A phenylalanine on one helix of the target was the landmark of this site, with the binder's second helix lying across it and the mostly nonpolar surface around it. The target was a DUF1440 domain-containing protein from Lactobacillaceae, and the binder a 65-residue minibinder. All structures and binding effects here are model predictions, and experiments might show otherwise.

Target sequence: MTKKTSIIKIAAAGAAAGVVSGFVKLGWEALLPPRTPERDATNPPQATLEKMGMSKEQSHATYTYSNHEIPWMSLVVHFTFSSTFGAMYAVAGHYVPLFKLGRGVFWGLGVWAGAHLLGMPAMGVVPSVKEQPAEEHISEAAGHAVWNWVNDAVTDELLNRKK

Starting binder: PRLTLRDFFEVFFYILKNSKSKEEFRKNTERLIIRFFTYRFFQYIFGEEIAYELVKFLSSQVLLF

Structure prediction before any mutation:
């Protein structure tokens, strides 16, 4: 018997998957390119908030825990983005299975292209595409592919286990 | 350092050699990716000792898959 899953449950599963993939994406960024002084000083979430009118003090806000500076404003933006896109992917893929092609890799590459090749350079949040070395583009593309592959895997686990 | 790219690939090849099916290989690889990169994020923020304990705790609560 096929059970009808509510759109709210699908979106919630995708959002939860987006939290998990958000950790993965941050781990990728902590290890792999781009790792430049400019990117480490102001990351794209912080730069975006500043372009939208937020002060540097607020966009770079930290919380100190046991001598560690936690960039909570940046993390809030990151996890909001990751959870929102996880929910969007889960819902879109439920109604249009072609979006889940490659177990979500192609959706992830689409997000990378839209944000890193078009949107963020256009906003001045990152250097122009020509100014970034190819290894940074490759790493960012691969990171988004892994990010959304994890979204797909976790969403499937949450919706399809115990059936 | 406790977990490096070398460690990641050692575990990956162990999974490749010892998985009994494509489904088991895929699931174990997914678990590796989630745990390794989550650890690297916590290591970046909190250092190695706290990161190890956080990933260990979250994994025991099935929060990391």

Each candidate was made by mutating the reference, meaning the best binder so far, and was compared with it.

## Candidate 1: position 23

The first mutation was E to D at position 23, a second-helix residue with no lasting target contact. It seemed to help predicted binding, and was carried forward. The shorter aspartate made no lasting contact either, so the interface offered no explanation.

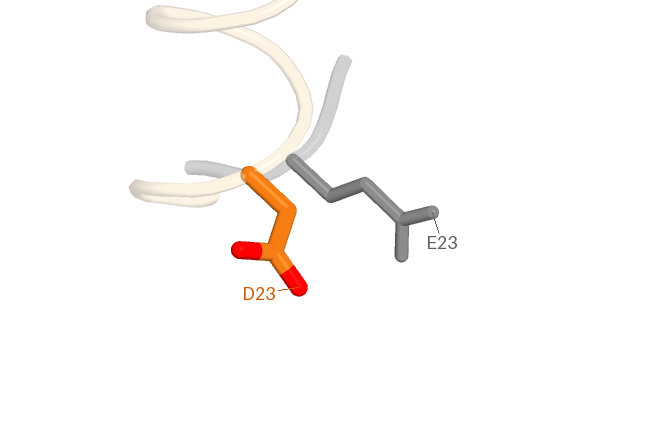
E to D at position 23, with the old side chain gray and the new one orange; target residues, blue in close-ups, are too distant to appear. Each close-up shows one of several predicted models, with close polar atoms joined by dashes; the discussion ignores those that don't recur across predictions.

## Candidate 2: position 26

R to K at position 26 changed an arginine that lay against target R103 despite their shared positive charge. In the model, this variant seemed to bind less strongly than the reference. Lysine still touched R103, without the close approach of charges. Perhaps the flat guanidinium group packed well enough to outweigh the repulsion.

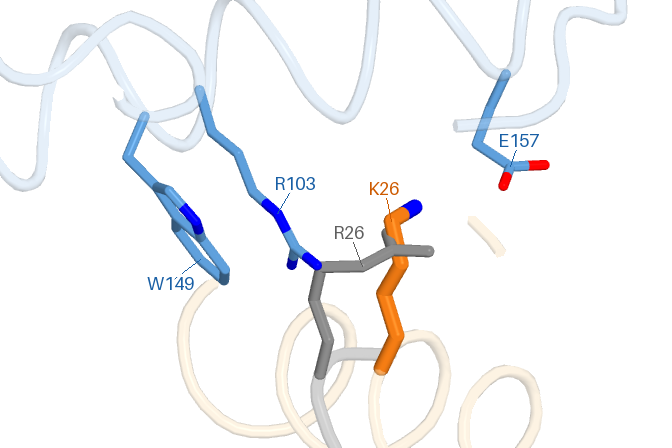
R to K at position 26, with target R103, W149 and E157.

## Candidate 3: position 37

F to M at position 37 replaced a ring seated on target V24, G27 and W28. The predicted effect on binding was strongly detrimental. Methionine kept those neighbors and reached target L31, while binder F36 lost L31 and binder I45 gained target I70. A flexible chain probably covered the space over the glycine less well than a flat ring.

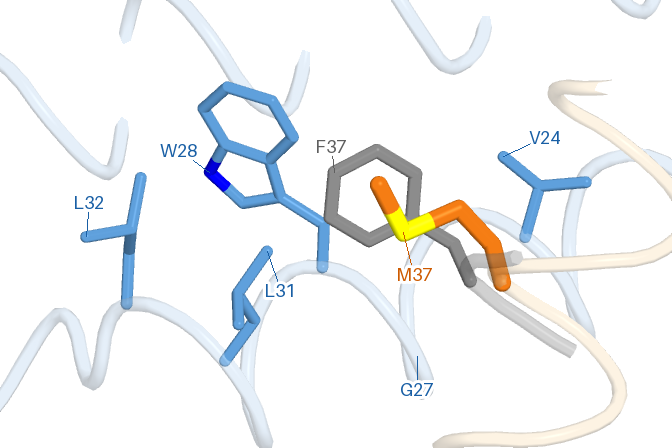
F to M at position 37, with target V24, G27, W28, L31 and L32.

## Candidate 4: positions 46 and 65

F to Y at position 46 came with F to L at position 65. Binder F46 had touched target Y65, H68 and I70, with a backbone hydrogen bond to H68, and binder F65 had rested on target V154 and E157. Given both mutations, the model expected greatly diminished binding. The tyrosine lost H68 altogether, and the leucine only grazed E157. Either loss could have been responsible.

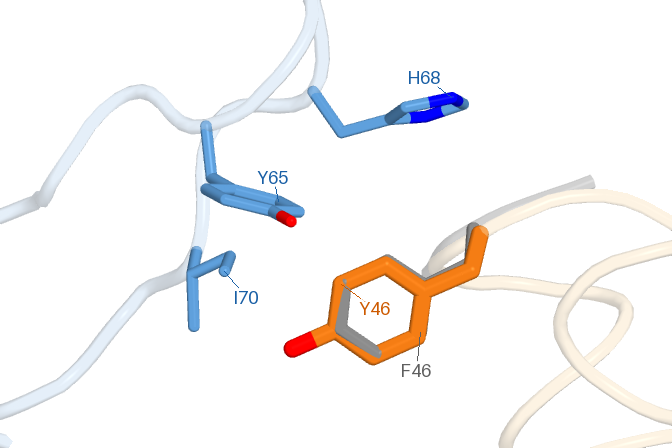
F to Y at position 46, with target Y65, H68 and I70.

## Candidate 5: position 37

F to W at position 37 enlarged the ring lying on target V24, G27 and W28. This seemed to hurt predicted binding badly. Tryptophan retained those contacts and added target L31 and L32, but the indole may have been too bulky to sit comfortably.

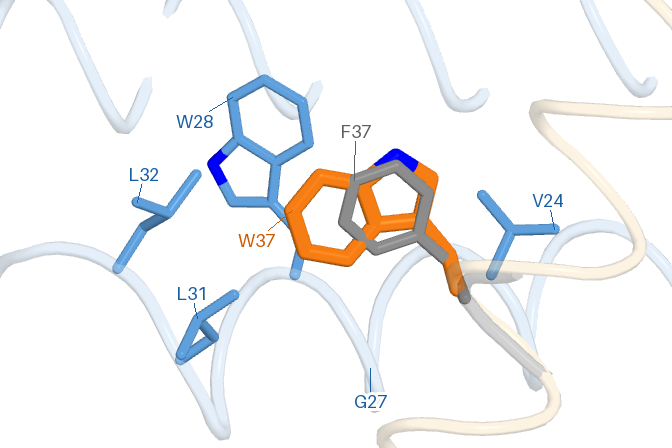
F to W at position 37, with target V24, G27, W28, L31 and L32.

## Candidate 6: position 37

F to Y at position 37 added just a hydroxyl to the same ring over target V24, G27 and W28. The modelled variant seemed to bind far less strongly than the reference. Tyrosine touched those residues and target L31, probably paying to bury a polar group among nonpolar ones. Like methionine and tryptophan, it reached more of the target without fitting better.

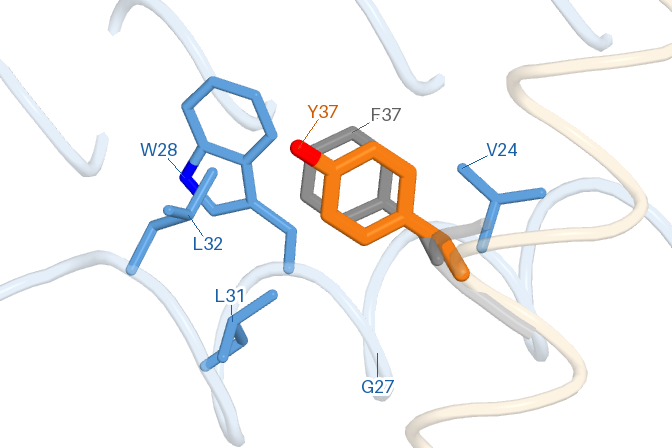
F to Y at position 37, with target V24, G27, W28, L31 and L32.

## Candidate 7: position 38

T to L at position 38 replaced a small side chain tucked against target F23, the landmark phenylalanine. The computed effect on binding was severely detrimental. The model could not place the binder with confidence, so crowding by the larger leucine was only a guess.

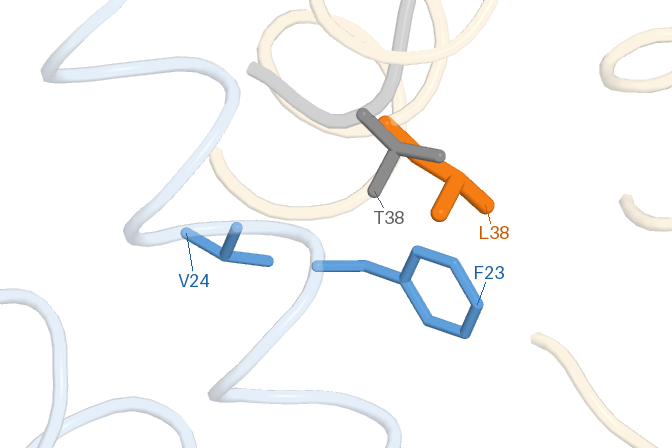
T to L at position 38, with target F23 and V24.

## Candidate 8: position 42

F to V at position 42 removed a ring that also leaned on target F23. With this mutation, the model expected much weaker binding. Valine held no stable contact, although binder I45 picked up target I70. It was probably too short to reach F23.

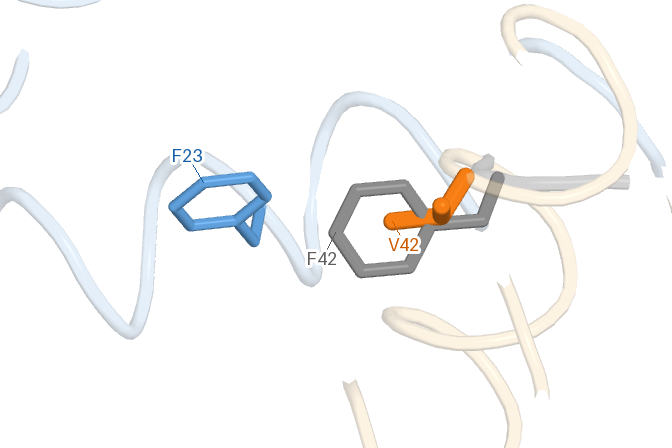
F to V at position 42, with target F23.

## Candidate 9: positions 40 and 44

R to Q at position 40 was paired with Y to R at position 44, where the old residues touched target L31 and A30, respectively. The pair seemed to help predicted binding, and both joined D23 in the reference.

Binder Q40 kept L31 and added target G27. Binder R44 kept A30 and formed a salt bridge with target D40, though it also approached the positive target R35. Elsewhere, binder L64 gained target V154, and binder F46 lost its hydrogen bond to target H68. The salt bridge was a plausible contributor, but neither mutation was tested alone.

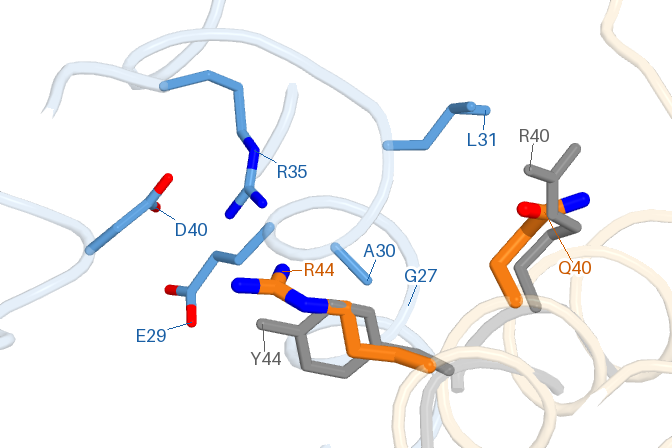
R to Q at position 40 and Y to R at position 44, with target G27, A30, L31, R35 and D40.

## Candidate 10: position 36

F to L at position 36 shrank a side chain resting on target L31. This variant seemed, in the prediction, to bind much less strongly than the reference. Leucine made no lasting contact, and binder F46 came away from target H68. The ring's reach was probably needed to cover L31.

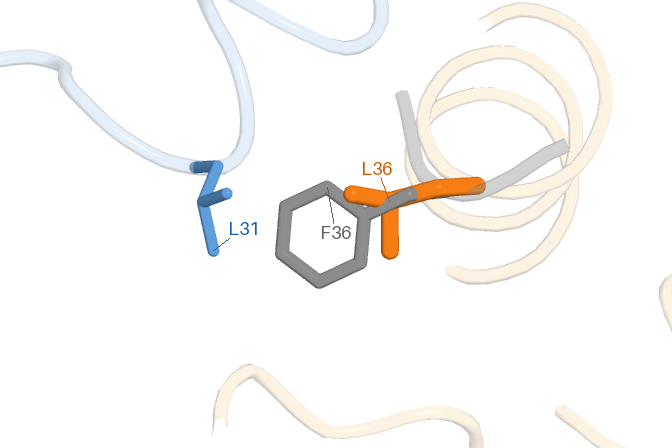
F to L at position 36, with target L31.

## Candidate 11: positions 33 and 38

I to V at position 33 and T to A at position 38 trimmed residues touching target W149 and F23, respectively. Their effect on predicted binding was unfavorable. Valine still met W149, but alanine only brushed F23. Binder F46 also lost target H68, and binder R44 was no longer close to target R35. Looser packing at either mutated position could have explained the result.

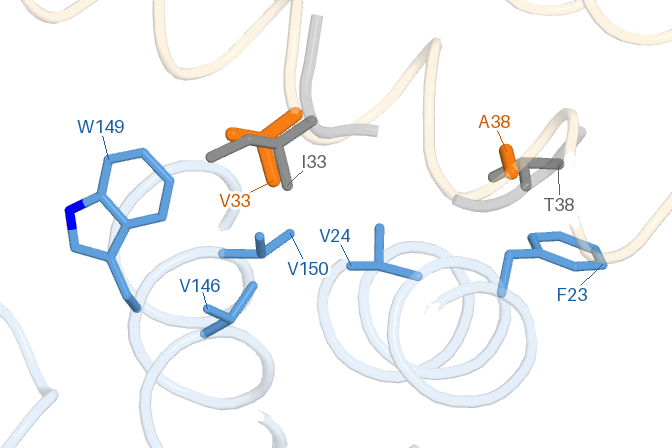
I to V at position 33 and T to A at position 38, with target F23, V24, V146, W149 and V150.

## Candidate 12: positions 36 and 45

F to I at position 36 accompanied I to H at position 45. Binder F36 had covered target L31, and binder I45 had made a backbone hydrogen bond to target H68. Given these mutations, the model expected sharply diminished binding.

Isoleucine lost L31, and histidine lay against target P71 without the hydrogen bond. Among other shifts, binder F37 took up L31, binder I34 lost target V20, and binder F46 traded H68 for target Y65. The loss at position 36 echoed the leucine variant, though the histidine's share could not be separated.

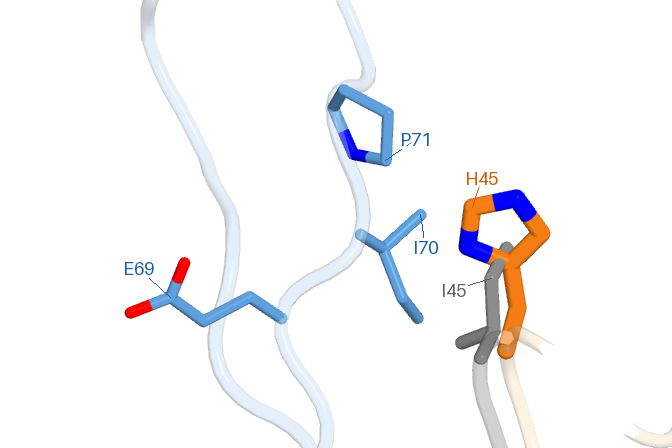
I to H at position 45, with target E69, I70 and P71.

## Candidate 13: positions 42 and 44

F to Y at position 42 altered the ring on target F23, while R to A at position 44 removed the arginine touching target A30 and paired with target D40. Together they seemed to hurt predicted binding greatly. Tyrosine stayed on F23, whereas alanine lost the salt bridge and scarcely reached A30. Binder F46 exchanged its packing against target H68 for a backbone hydrogen bond. The missing arginine, the added hydroxyl or both could have been costly.

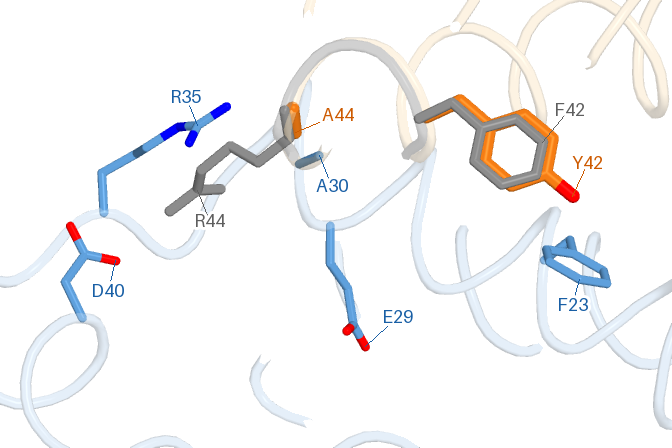
F to Y at position 42 and R to A at position 44, with target F23, A30, R35 and D40.

## Candidate 14: position 29

T to V at position 29 swapped a hydroxyl for a methyl on a residue contacting target W149. The modelled variant seemed to bind more strongly than the reference, and replaced it. Valine itself only skimmed W149, but binder E30 gained a hydrogen bond to that tryptophan. The benefit may therefore have been indirect, through better placement of the neighboring glutamate.

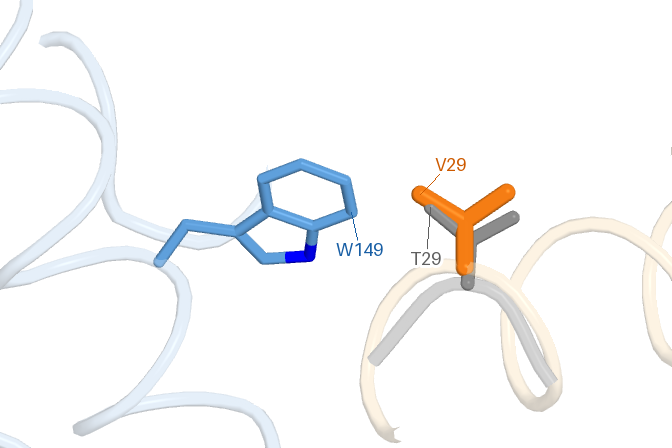
T to V at position 29, with target W149.

## Candidate 15: positions 34 and 64

I to L at position 34 came with L to P at position 64. Binder I34 had nestled among target V20, V24 and V150, and binder L64 had lain on target V154 and E157. The predicted effect on binding was detrimental. The new leucine lost V150 and merely grazed V20 and V24, proline held no stable contact, and binder T38 lost target F23. Isoleucine's branching may have suited the valine cluster better, but the proline confounded that reading.

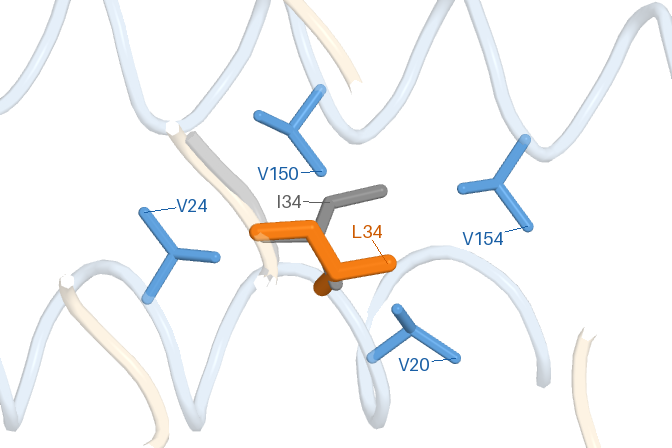
I to L at position 34, with target V20, V24, V150 and V154.

## Candidate 16: position 64

L to P at position 64 was then made alone, at the loop residue touching target V154 and E157. Given this mutation, the model expected diminished binding. Proline kept only E157, while binder F65 moved onto both target residues. That substitute packing apparently did not make up for the lost leucine or a stiffer backbone.

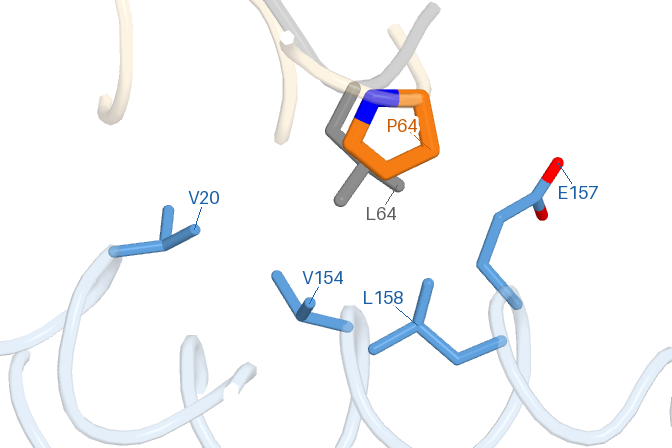
L to P at position 64, with target V20, V154, E157 and L158.

## Candidate 17: position 38

T to S at position 38 took a methyl from the side chain against target F23. It seemed to hurt predicted binding. Serine only brushed target F23 and V24. Elsewhere, binder K27 gained a salt bridge with target E157, binder F41 reached target F79, and binder F46 swapped packing for a backbone hydrogen bond at target H68. Taken with the leucine and alanine variants, this suggested a snug space about the size of threonine.

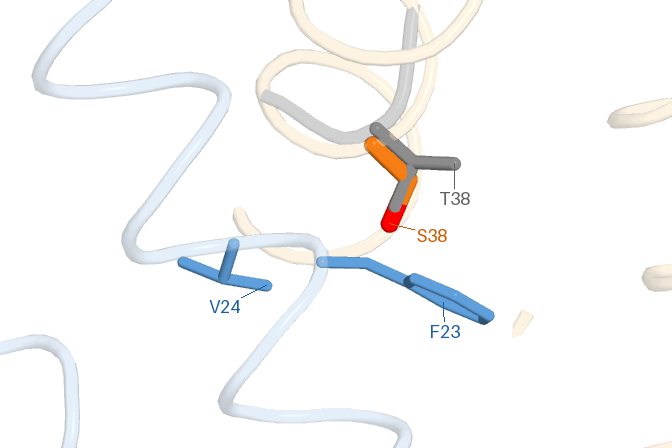
T to S at position 38, with target F23 and V24.

## Candidate 18: position 42

F to R at position 42 put a charged side chain in place of the ring on target F23. The variant was predicted to bind far less strongly than the reference. No reliable arrangement of the complex emerged, so there were no contacts to interpret, but a charge was probably ill suited to this nonpolar patch.

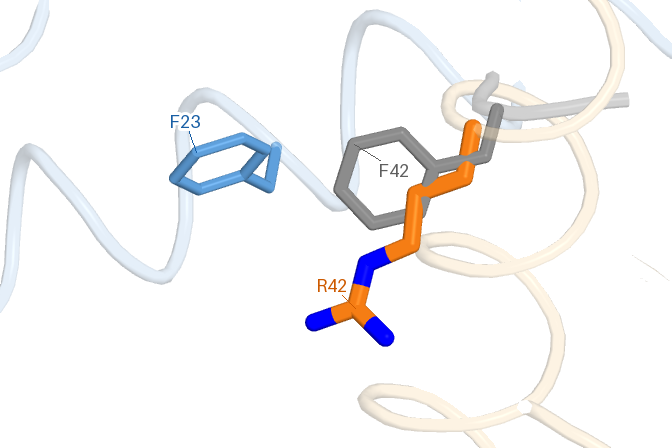
F to R at position 42, with target F23.

## The resulting design

The best design overall was candidate 14: PRLTLRDFFEVFFYILKNSKSKDEFRKNVERLIIRFFTYQFFQRIFGEEIAYELVKFLSSQVLLF

It carried E to D at position 23, T to V at position 29, R to Q at position 40 and Y to R at position 44. Its predicted binding was far better than that of the starting binder, and its interface was confidently modelled.

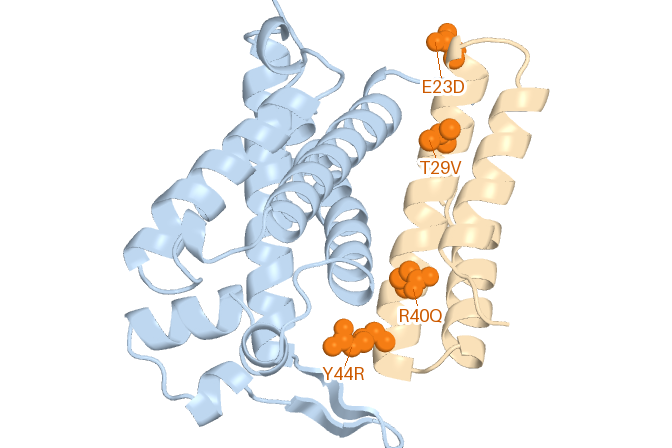
The final complex, with the target pale blue, the binder pale orange and side chains differing from the start as orange spheres.

## What the target wanted

The predictions favored a helix presenting phenylalanines to the target's nonpolar face: binder F36 on target L31, binder F37 over target V24, G27 and W28, and binder F42 on target F23, beside a compact threonine at position 38. Binder F41 also lay on F23 but was never varied. Further out, they favored leucine at position 64 and, on the weaker evidence of paired mutations, keeping binder I33, I34, I45 and F46.

The predicted gains lay outside that aromatic core: aspartate at position 23, valine at 29 beside the glutamate bonded to target W149, and glutamine at 40 together with arginine at 44. That arginine's salt bridge to target D40 was absent from the final model, so its importance remained uncertain.

The predictions argued against shrinking the core rings, adding bulk or a hydroxyl at position 37, resizing position 38, or placing arginine at 42, lysine at 26 or proline at 64.